# Mutational analysis of a minibinder against a putative restriction endonuclease domain-containing protein

Target, a Planctomycetota protein, or possibly one domain of it: MILQRVAIAGALVARRDRRASEKRPTARRNRIGPRDRGRRMPLAVFARAEAAPGFMYELDKGVIVVVDVPGMPHSRIIRYLRAELEFYARSHPGRINHVAGSLDAVVRMPALQSERHPDITVYLTPPPRQNEQPWDEWVVDIAIEVVSKESRRRDYEIKPAEYLAAGVREYWIIDPLTRSATIHRRIGDQWSIRRLGPRGSLQSRLLPGFHVKLPALLSAGEA

Starting minibinder, 63 residues: MKEAILEGALEKLPFFKSLEEVKDFFLKQTGKKEVEDLTLEDMREVWHLLSEIDSIREYEKRR

Predicted starting complex, target first:
Amino acid sequence: MILQRVAIAGALVARRDRRASEKRPTARRNRIGPRDRGRRMPLAVFARAEAAPGFMYELDKGVIVVVDVPGMPHSRIIRYLRAELEFYARSHPGRINHVAGSLDAVVRMPALQSERHPDITVYLTPPPRQNEQPWDEWVVDIAIEVVSKESRRRDYEIKPAEYLAAGVREYWIIDPLTRSATIHRRIGDQWSIRRLGPRGSLQSRLLPGFHVKLPALLSAGEA
Amino acid sequence: MKEAILEGALEKLPFFKSLEEVKDFFLKQTGKKEVEDLTLEDMREVWHLLSEIDSIREYEKRR
């Protein structure tokens, strides 16, 4: 809510053929707003751009995606699941290092020219460096997306390959539209995929003993 | 493990001034007399309540 651009950590190093070596991140000519939907932009420029308030922005293979402010049902599902993860962390010391939201965490993939802000991220181990913005170097262990009408194609068709390439170990899709969930678990360089129907229970091999019933999670969105 | 949950609640919400206030809140919400009587399910339910209260408090600060 306070920071719409959480991905401004130390990876904002301009190429030597630009004046970005000045270390002044106030590039007013690199503003992003809702009108930039569909515009192409290099990741290095996107990562340093100043975002118009009120929206979230991602980069999809060099193309700007404007992410609408989530509605209350979507936000309630995120809150519920995050509360479950944080409760698990307290009841199982040492299992989870950190749980973050889309305003904090970023997944950057320079080779793909993509940047994502998952709804929930789970980190099992400490960040490799202690700094104020650790996100660029801190590989996400579990990425979680709650589907909206606008994000459905990306969540199911694009993000699995991106998160696999980024080193993510589990990728969860929570789909209130179909009342289902899809759990991707890394096996080598591929996903092993399990689909849960409306009576299923979310479980993780990375989080022994973690269980969340899908009906309870989806019902939180309806309150 | 129960102690870690109670400590987490103290850290989570600034209106608790002490661990004793947290314990009292959990006991009041569950109708239990002693912390030893709290099940993990009891504590999980109170935890969700605290998370909901926290989200409302944050919303009101933004008005």

The site centres on a helical stretch of the target from R79 to S91, where Y80, A83 and F87 lie among the charged residues R79, E84, E86 and R90. The starting binder covers it mainly with helices 1 and 3. All structures and binding outcomes here are predictions, with no experimental data behind them. Each mutant is built from, and compared with, the best design so far, called the parent.

## 1. I5Y

Binder I5, in helix 1, rests against target F87, R90 and S91. I5Y is expected to lower affinity for the target sharply. The mutant has no reliably modelled complex, but tyrosine may be too bulky for the space that isoleucine fills. The starting design remains the parent.

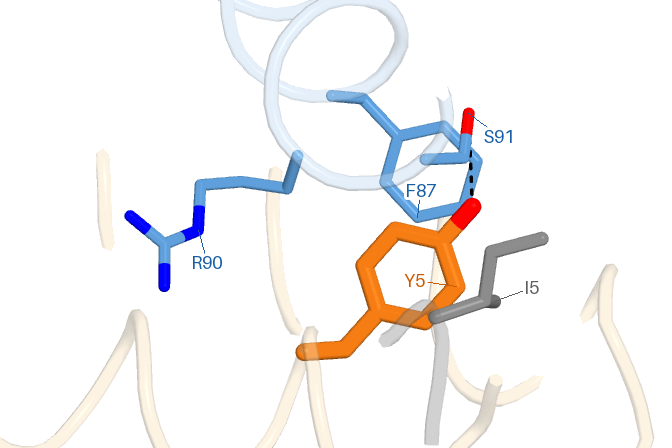
I5Y beside target F87, R90 and S91, with the old side chain in gray, the new one in orange and target residues in blue. The close-ups each come from a single predicted structure, whose polar contacts are dashed; the description keeps to bonds found in a majority of the models.

## 2. W47F/H48R/E52Q

In binder helix 3, W47 contacts target A83, E86, F87 and R90 and hydrogen-bonds to the A83 backbone. Binder H48 lies against target Y80, A83 and E84, hydrogen-bonding to the last, while E52 meets target R79. The predicted effect of this mutant is to improve binding, and it becomes the parent.

The binder shifts: F47 sits on target F87, R48 forms a salt bridge with target E84, and Q52 hydrogen-bonds to the target R76 backbone. Binder R44 and S51 gain hydrogen bonds to target H211 and R79, respectively, although binder K12 approaches the like-charged target R90. The added polar pairings may explain the gain, but no single mutation can be credited.

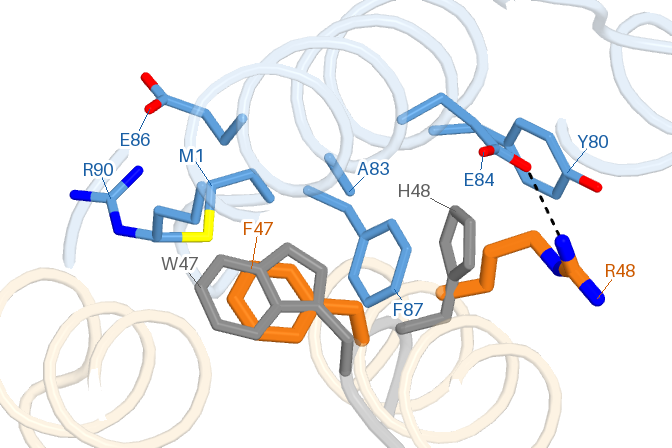
W47F and H48R with target Y80, A83, E84, E86, F87 and R90.

## 3. A4E/L13F

Binder A4, in helix 1, grazes target R90, and the loop residue L13 leans on target I2. The affinity prediction for A4E/L13F is a steep decline from the parent, which is kept. The mutant cannot be placed with confidence, so contacts reveal neither the cause nor the mutation responsible.

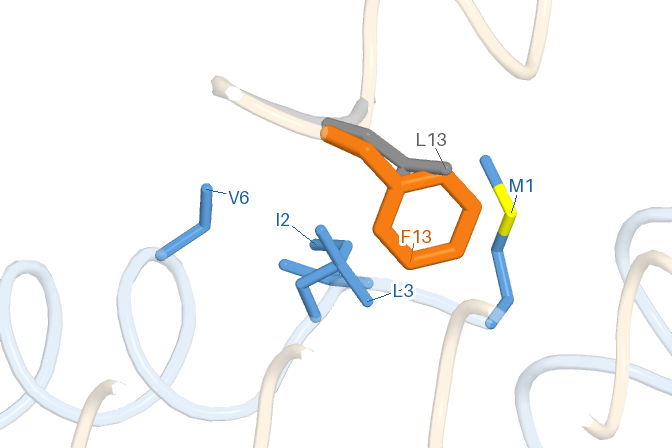
L13F overlaid on the parent's pose, near target M1, I2, L3 and V6.

## 4. A4D/I56Y

Binder A4 makes only glancing contact with target R90, and I56, in helix 4, has no steady partner. With A4D/I56Y, the binder is predicted to hold the target more firmly, and both mutations are carried forward.

D4 makes a backbone hydrogen bond to target R90, whereas Y56 finds no lasting contact. Binder F47 gains contact with target E86, binder R48 hydrogen-bonds to target Y80, and binder K12 is no longer close to R90. A subtly better seating may underlie the gain, though the two mutations are not tested apart.

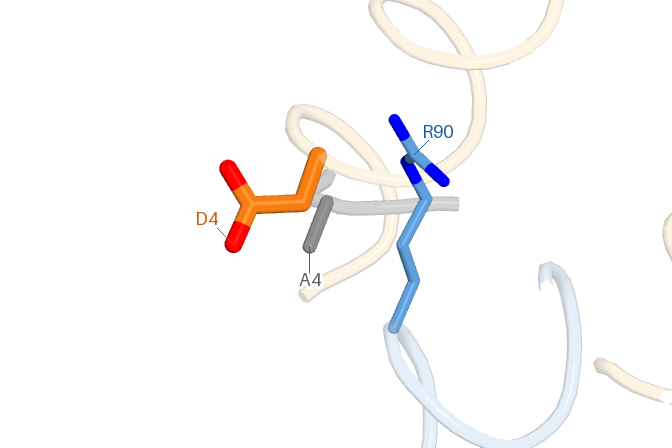
A4D next to target R90.

## 5. E11N

Binder E11, in helix 1, forms a salt bridge with target R90. E11N is expected to leave affinity essentially intact, and the parent is retained. N11 has no persistent target contact, suggesting that the bridge adds little net stability, as is common for ion pairs exposed to water.

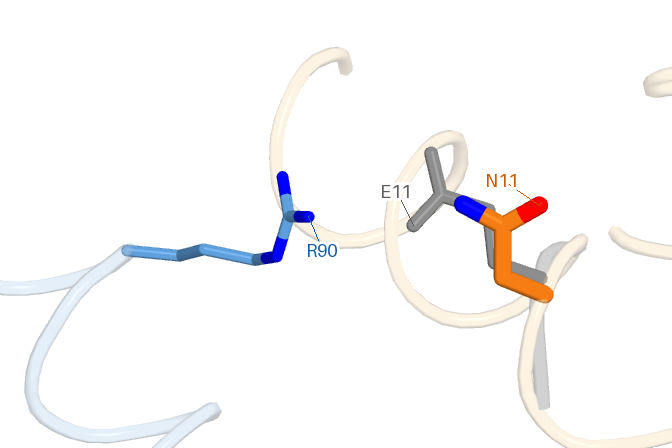
E11N next to target R90.

## 6. I5S/R44Q

Binder I5 and R44, from helices 1 and 3, both touch target F87. R44 also forms a salt bridge with target E84 and hydrogen-bonds to target H211. Relative to the parent, the computed effect is to reduce binding greatly, and the mutant is set aside. No dependable binding geometry emerges. Serine offers less nonpolar surface and glutamine lacks the positive charge, so either could be responsible.

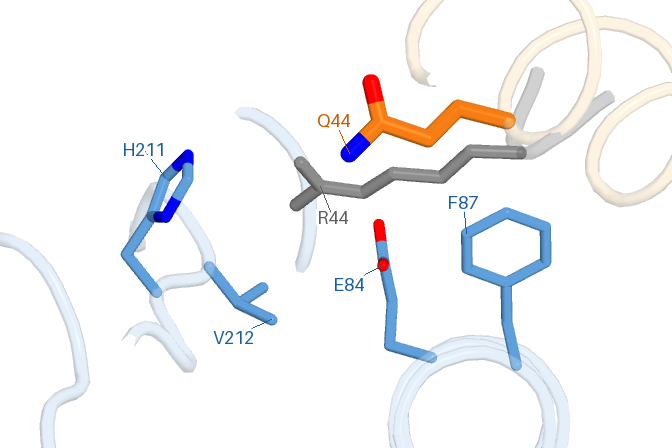
R44Q overlaid on the parent's pose, with target E84, F87, H211 and V212.

## 7. L40K/R48P

In binder helix 3, L40 brushes target F87, while R48 hydrogen-bonds to target Y80 and pairs with target E84. Predicted affinity for L40K/R48P falls far below that of the parent, which stands. The new contacts are uncertain. Proline cannot supply arginine's polar interactions and tends to break helices, a plausible cause, although the lysine may also contribute.

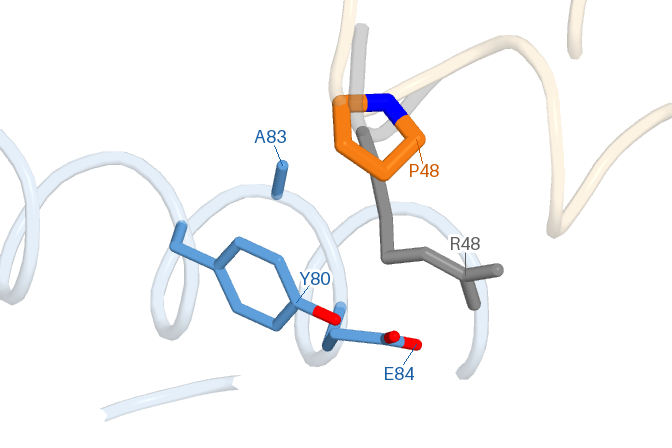
R48P overlaid on the parent's pose, with target Y80, A83 and E84.

## 8. Q52Y

Binder Q52, at the end of helix 3, lies against target R76 and hydrogen-bonds to it, including to its backbone. With Q52Y, the binder is expected to hold the target much less firmly, so glutamine stays. No trustworthy pose is obtained. The rigid aromatic ring may be unable to fit here or to reproduce the amide's hydrogen bonding.

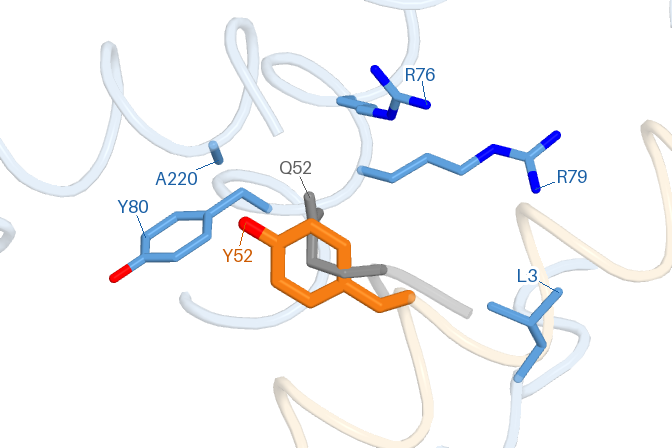
Q52Y among target L3, R76, R79, Y80 and A220.

## 9. M1F/K12D/P14R

The binder's terminal M1 touches target S91, its helix 1 residue K12 forms a salt bridge with target E86, and its loop residue P14 has no regular partner. M1F/K12D/P14R is expected to lower affinity substantially and is not adopted.

In the shifted complex, F1 loses the S91 contact and binder F47 leaves target A83 and E86. D12 pairs with target R90 but lies near the acidic E86, and R14 approaches target R5. Repulsion between like charges and lost packing probably outweigh the new salt bridge.

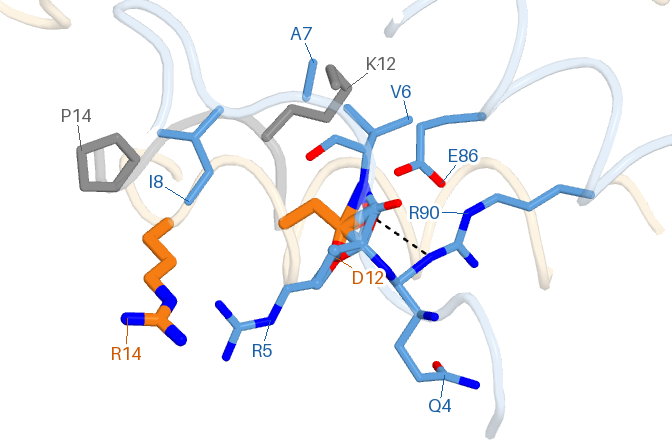
K12D and P14R with target Q4 to I8, E86 and R90.

## 10. M43I/F47S

Binder M43 and F47, both in helix 3, press on target F87, and F47 also reaches target A83 and E86. The modelled effect of this pair is to weaken binding severely, leaving the parent unchanged. The mutant's placement is unresolved. Loss of the aromatic ring likely uncovers the hydrophobic centre of the site, and the β-branched isoleucine may fit less well than flexible methionine.

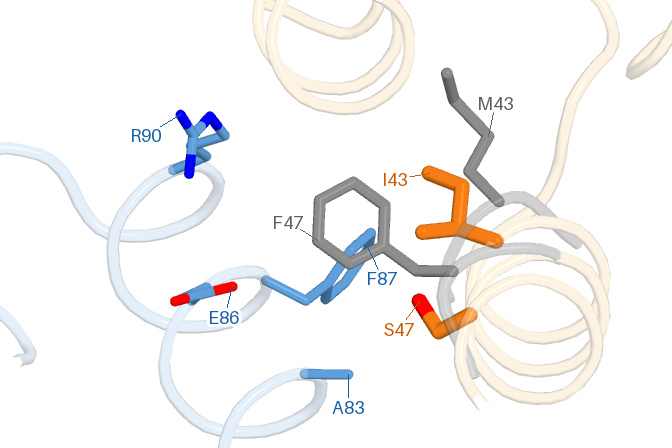
M43I and F47S overlaid on the parent's pose, with target A83, E86, F87 and R90.

## 11. D4N/F47L

Binder D4 makes a backbone hydrogen bond to target R90, and F47 spans target A83, E86 and F87. The affinity prediction for D4N/F47L is a decline from the parent, and neither mutation is kept.

N4 hydrogen-bonds to and rests against R90, which binder I5 now also touches. However, L47 retains only F87, and the salt bridge from binder K12 to E86 gives way to simple contact. These losses may outweigh the gains around R90.

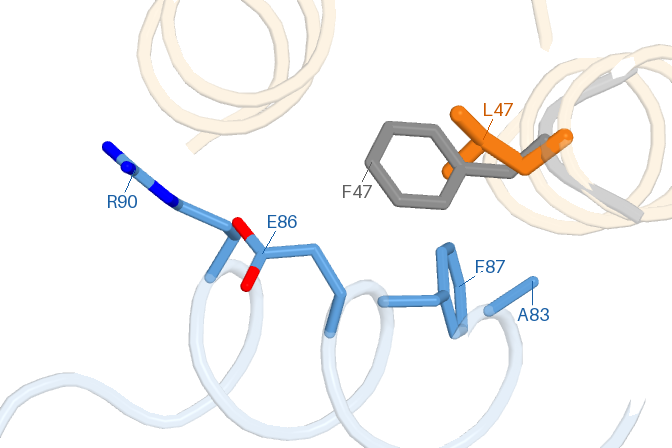
F47L facing target A83, E86, F87 and R90.

## 12. K12L

Binder K12, in helix 1, forms an ion pair with target E86. With K12L, the binder is predicted to grip the target more firmly, and this mutant becomes the parent.

L12 lies against E86, binder I5 gains contact with target R90, and binder F47 loses target A83. Because E86 has R90 as a neighbour, either charge at binder position 12 risks repulsion, as seen with both lysine and aspartate. Leucine probably benefits from avoiding this conflict and from being easier to bury.

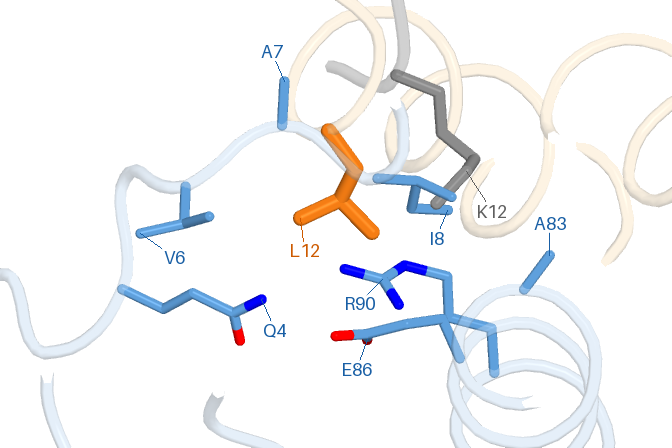
K12L with target Q4, V6, A7, I8, A83, E86 and R90.

## 13. L13F/R44S/R48L

Binder L13 has no stable target contact in this parent. Binder R44 and R48 both form salt bridges with target E84; the former also engages target F87 and H211, the latter target Y80. L13F/R44S/R48L is expected to lower affinity drastically and is discarded. No credible complex is available to inspect, but removing both positive partners of E84 is the likeliest explanation.

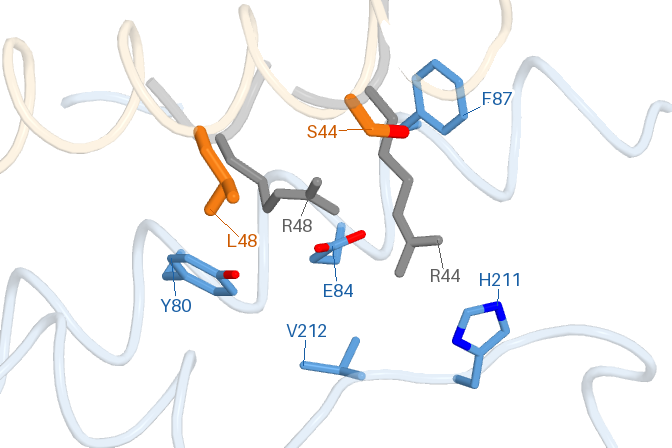
R44S and R48L overlaid on the parent's pose, with target Y80, E84, F87, H211 and V212.

## 14. L13F/E34S

Binder L13 and E34 lie in loops, and neither contacts the target consistently. Relative to the parent, the predicted effect is to improve binding, and both mutations are carried forward.

F13 lightly touches target Q4 and A83, S34 has no steady partner, and binder M43 regains contact with target F87. These small changes do not clearly explain the gain. The result does show that F13 can be accommodated, which points suspicion toward its companion mutations in mutants 3 and 13.

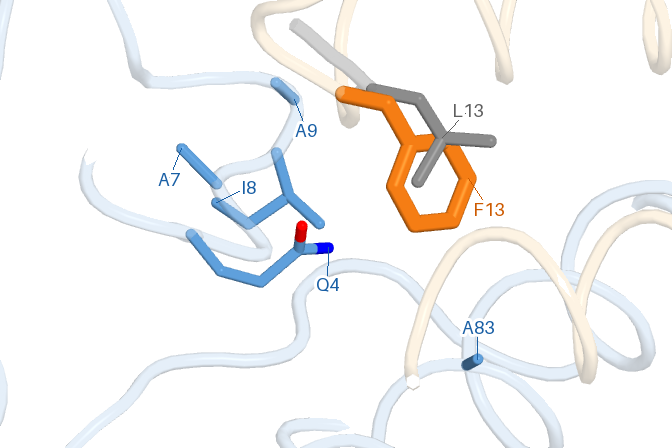
L13F near target Q4, A7, I8, A9 and A83.

## 15. L40R/Q52R

In binder helix 3, L40 skims target F87, while Q52 hydrogen-bonds to the target R76 backbone and rests on target Y80. Computed affinity for L40R/Q52R declines from that of the parent, which is retained.

The binder moves, bringing R40 against target F87 and S91, while R52 only grazes target R79, S219 and A220. Binder L12 and F47 gain target A83, but L12 gives up contacts that it makes in the parent with target V6, I8 and R90. That loss and the missing R76 hydrogen bond may account for the decline.

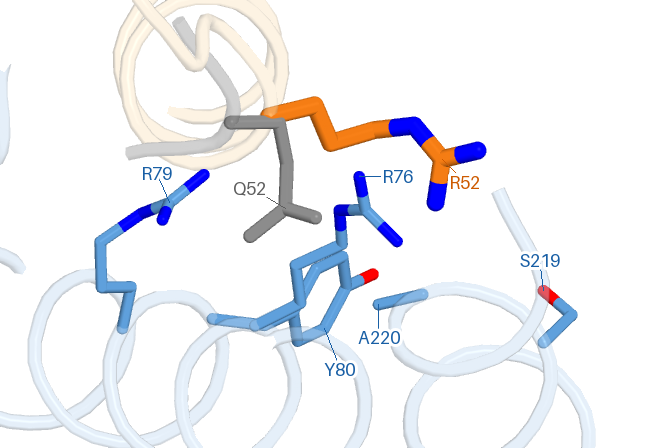
Q52R among target R76, R79, Y80, S219 and A220.

## 16. I53L/D54Q

In the loop after binder helix 3, I53 just reaches target R79, while D54 touches target M72 and forms salt bridges with target R76 and R79. With I53L/D54Q, the binder is modelled as holding the target far less firmly, and the parent stays.

In the altered pose, L53 has no steady contact and Q54 merely rests on R79. Binder Y59 reaches M72, but binder S51 loses its hydrogen bond to R79, and binder L12 leaves target V6 and I8. Removing the negative charge beside the target arginines is the probable cause, though it is not isolated from I53L.

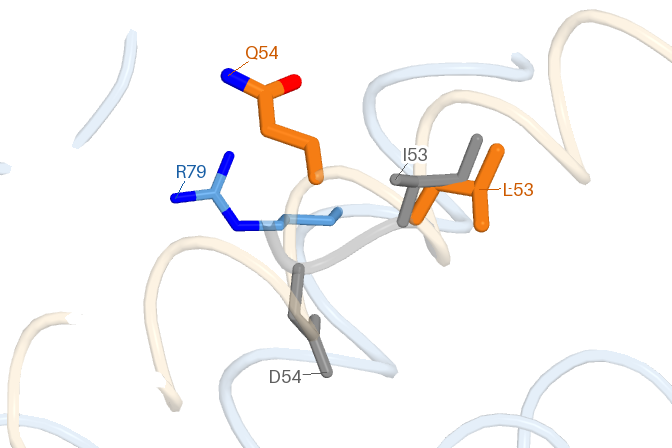
I53L and D54Q beside target R79, with the parent binder overlaid on the mutant's pose.

## 17. R48Y/Q52T/Y56F

Binder R48 engages target Y80 and E84, Q52 engages target Y80 and the R76 backbone, and Y56, in helix 4, has no consistent partner. R48Y/Q52T/Y56F is expected to lower affinity greatly and is not adopted. Its contacts cannot be assigned reliably. Tyrosine cannot replace the salt bridge to E84, and threonine may be too short to reach R76; either could contribute.

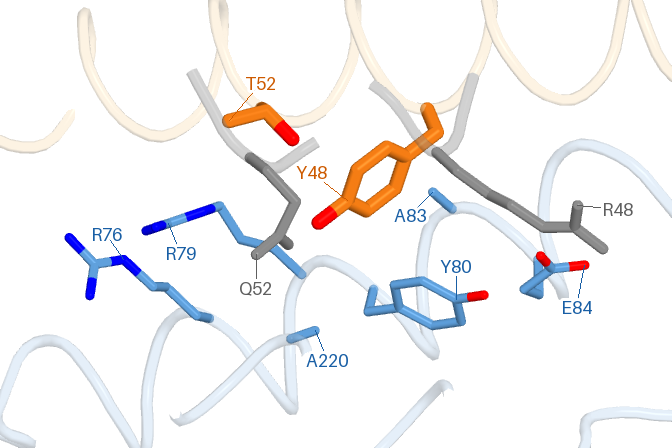
R48Y and Q52T with target R76, R79, Y80, A83, E84 and A220.

## Final design

The best design is mutant 14, which carries A4D/K12L/L13F/E34S/W47F/H48R/E52Q/I56Y relative to the start. It is predicted to bind far better than the starting design, and its interface is modelled with confidence.

Final sequence: MKEDILEGALELFPFFKSLEEVKDFFLKQTGKKSVEDLTLEDMREVFRLLSQIDSYREYEKRR

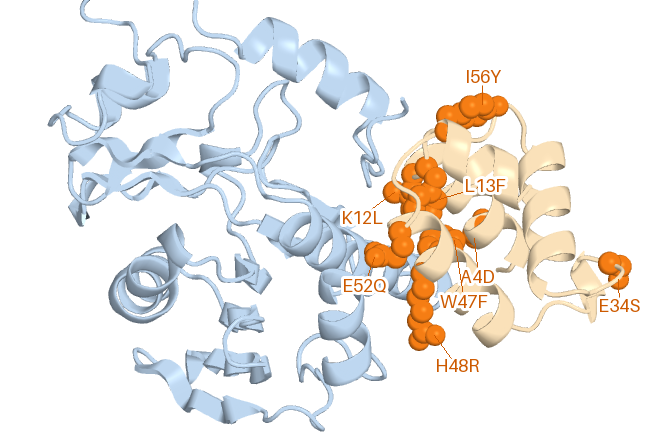
The whole final complex, with the target in pale blue, the binder in pale orange and side chains that differ from the start as orange spheres.

## What this target wants from a binder

The predictions favor a hydrophobic cluster around target F87, supplied by binder I5, M43 and F47. Beside it, they prefer leucine to lysine at binder position 12, which in the final design contacts target V6, I8, E86 and R90. The salt bridge from binder E11 to target R90 appears dispensable.

Elsewhere, the predictions favor complementary polar groups. Binder R44 and R48 pair with target E84 and hydrogen-bond to target H211 and Y80, respectively. Target R76 and R79 are met by the acidic binder residue D54, supported by the amide of binder Q52 and the backbone of binder S51.

The clearest substitutions to avoid are tyrosines at binder positions 5 and 52, each of which alone greatly lowers predicted affinity. With less certainty about individual causes, the combined mutants also argue against shrinking binder I5 or F47, removing the charge from binder R44, R48 or D54, putting proline in helix 3, and placing like charges next to target E86 or R5.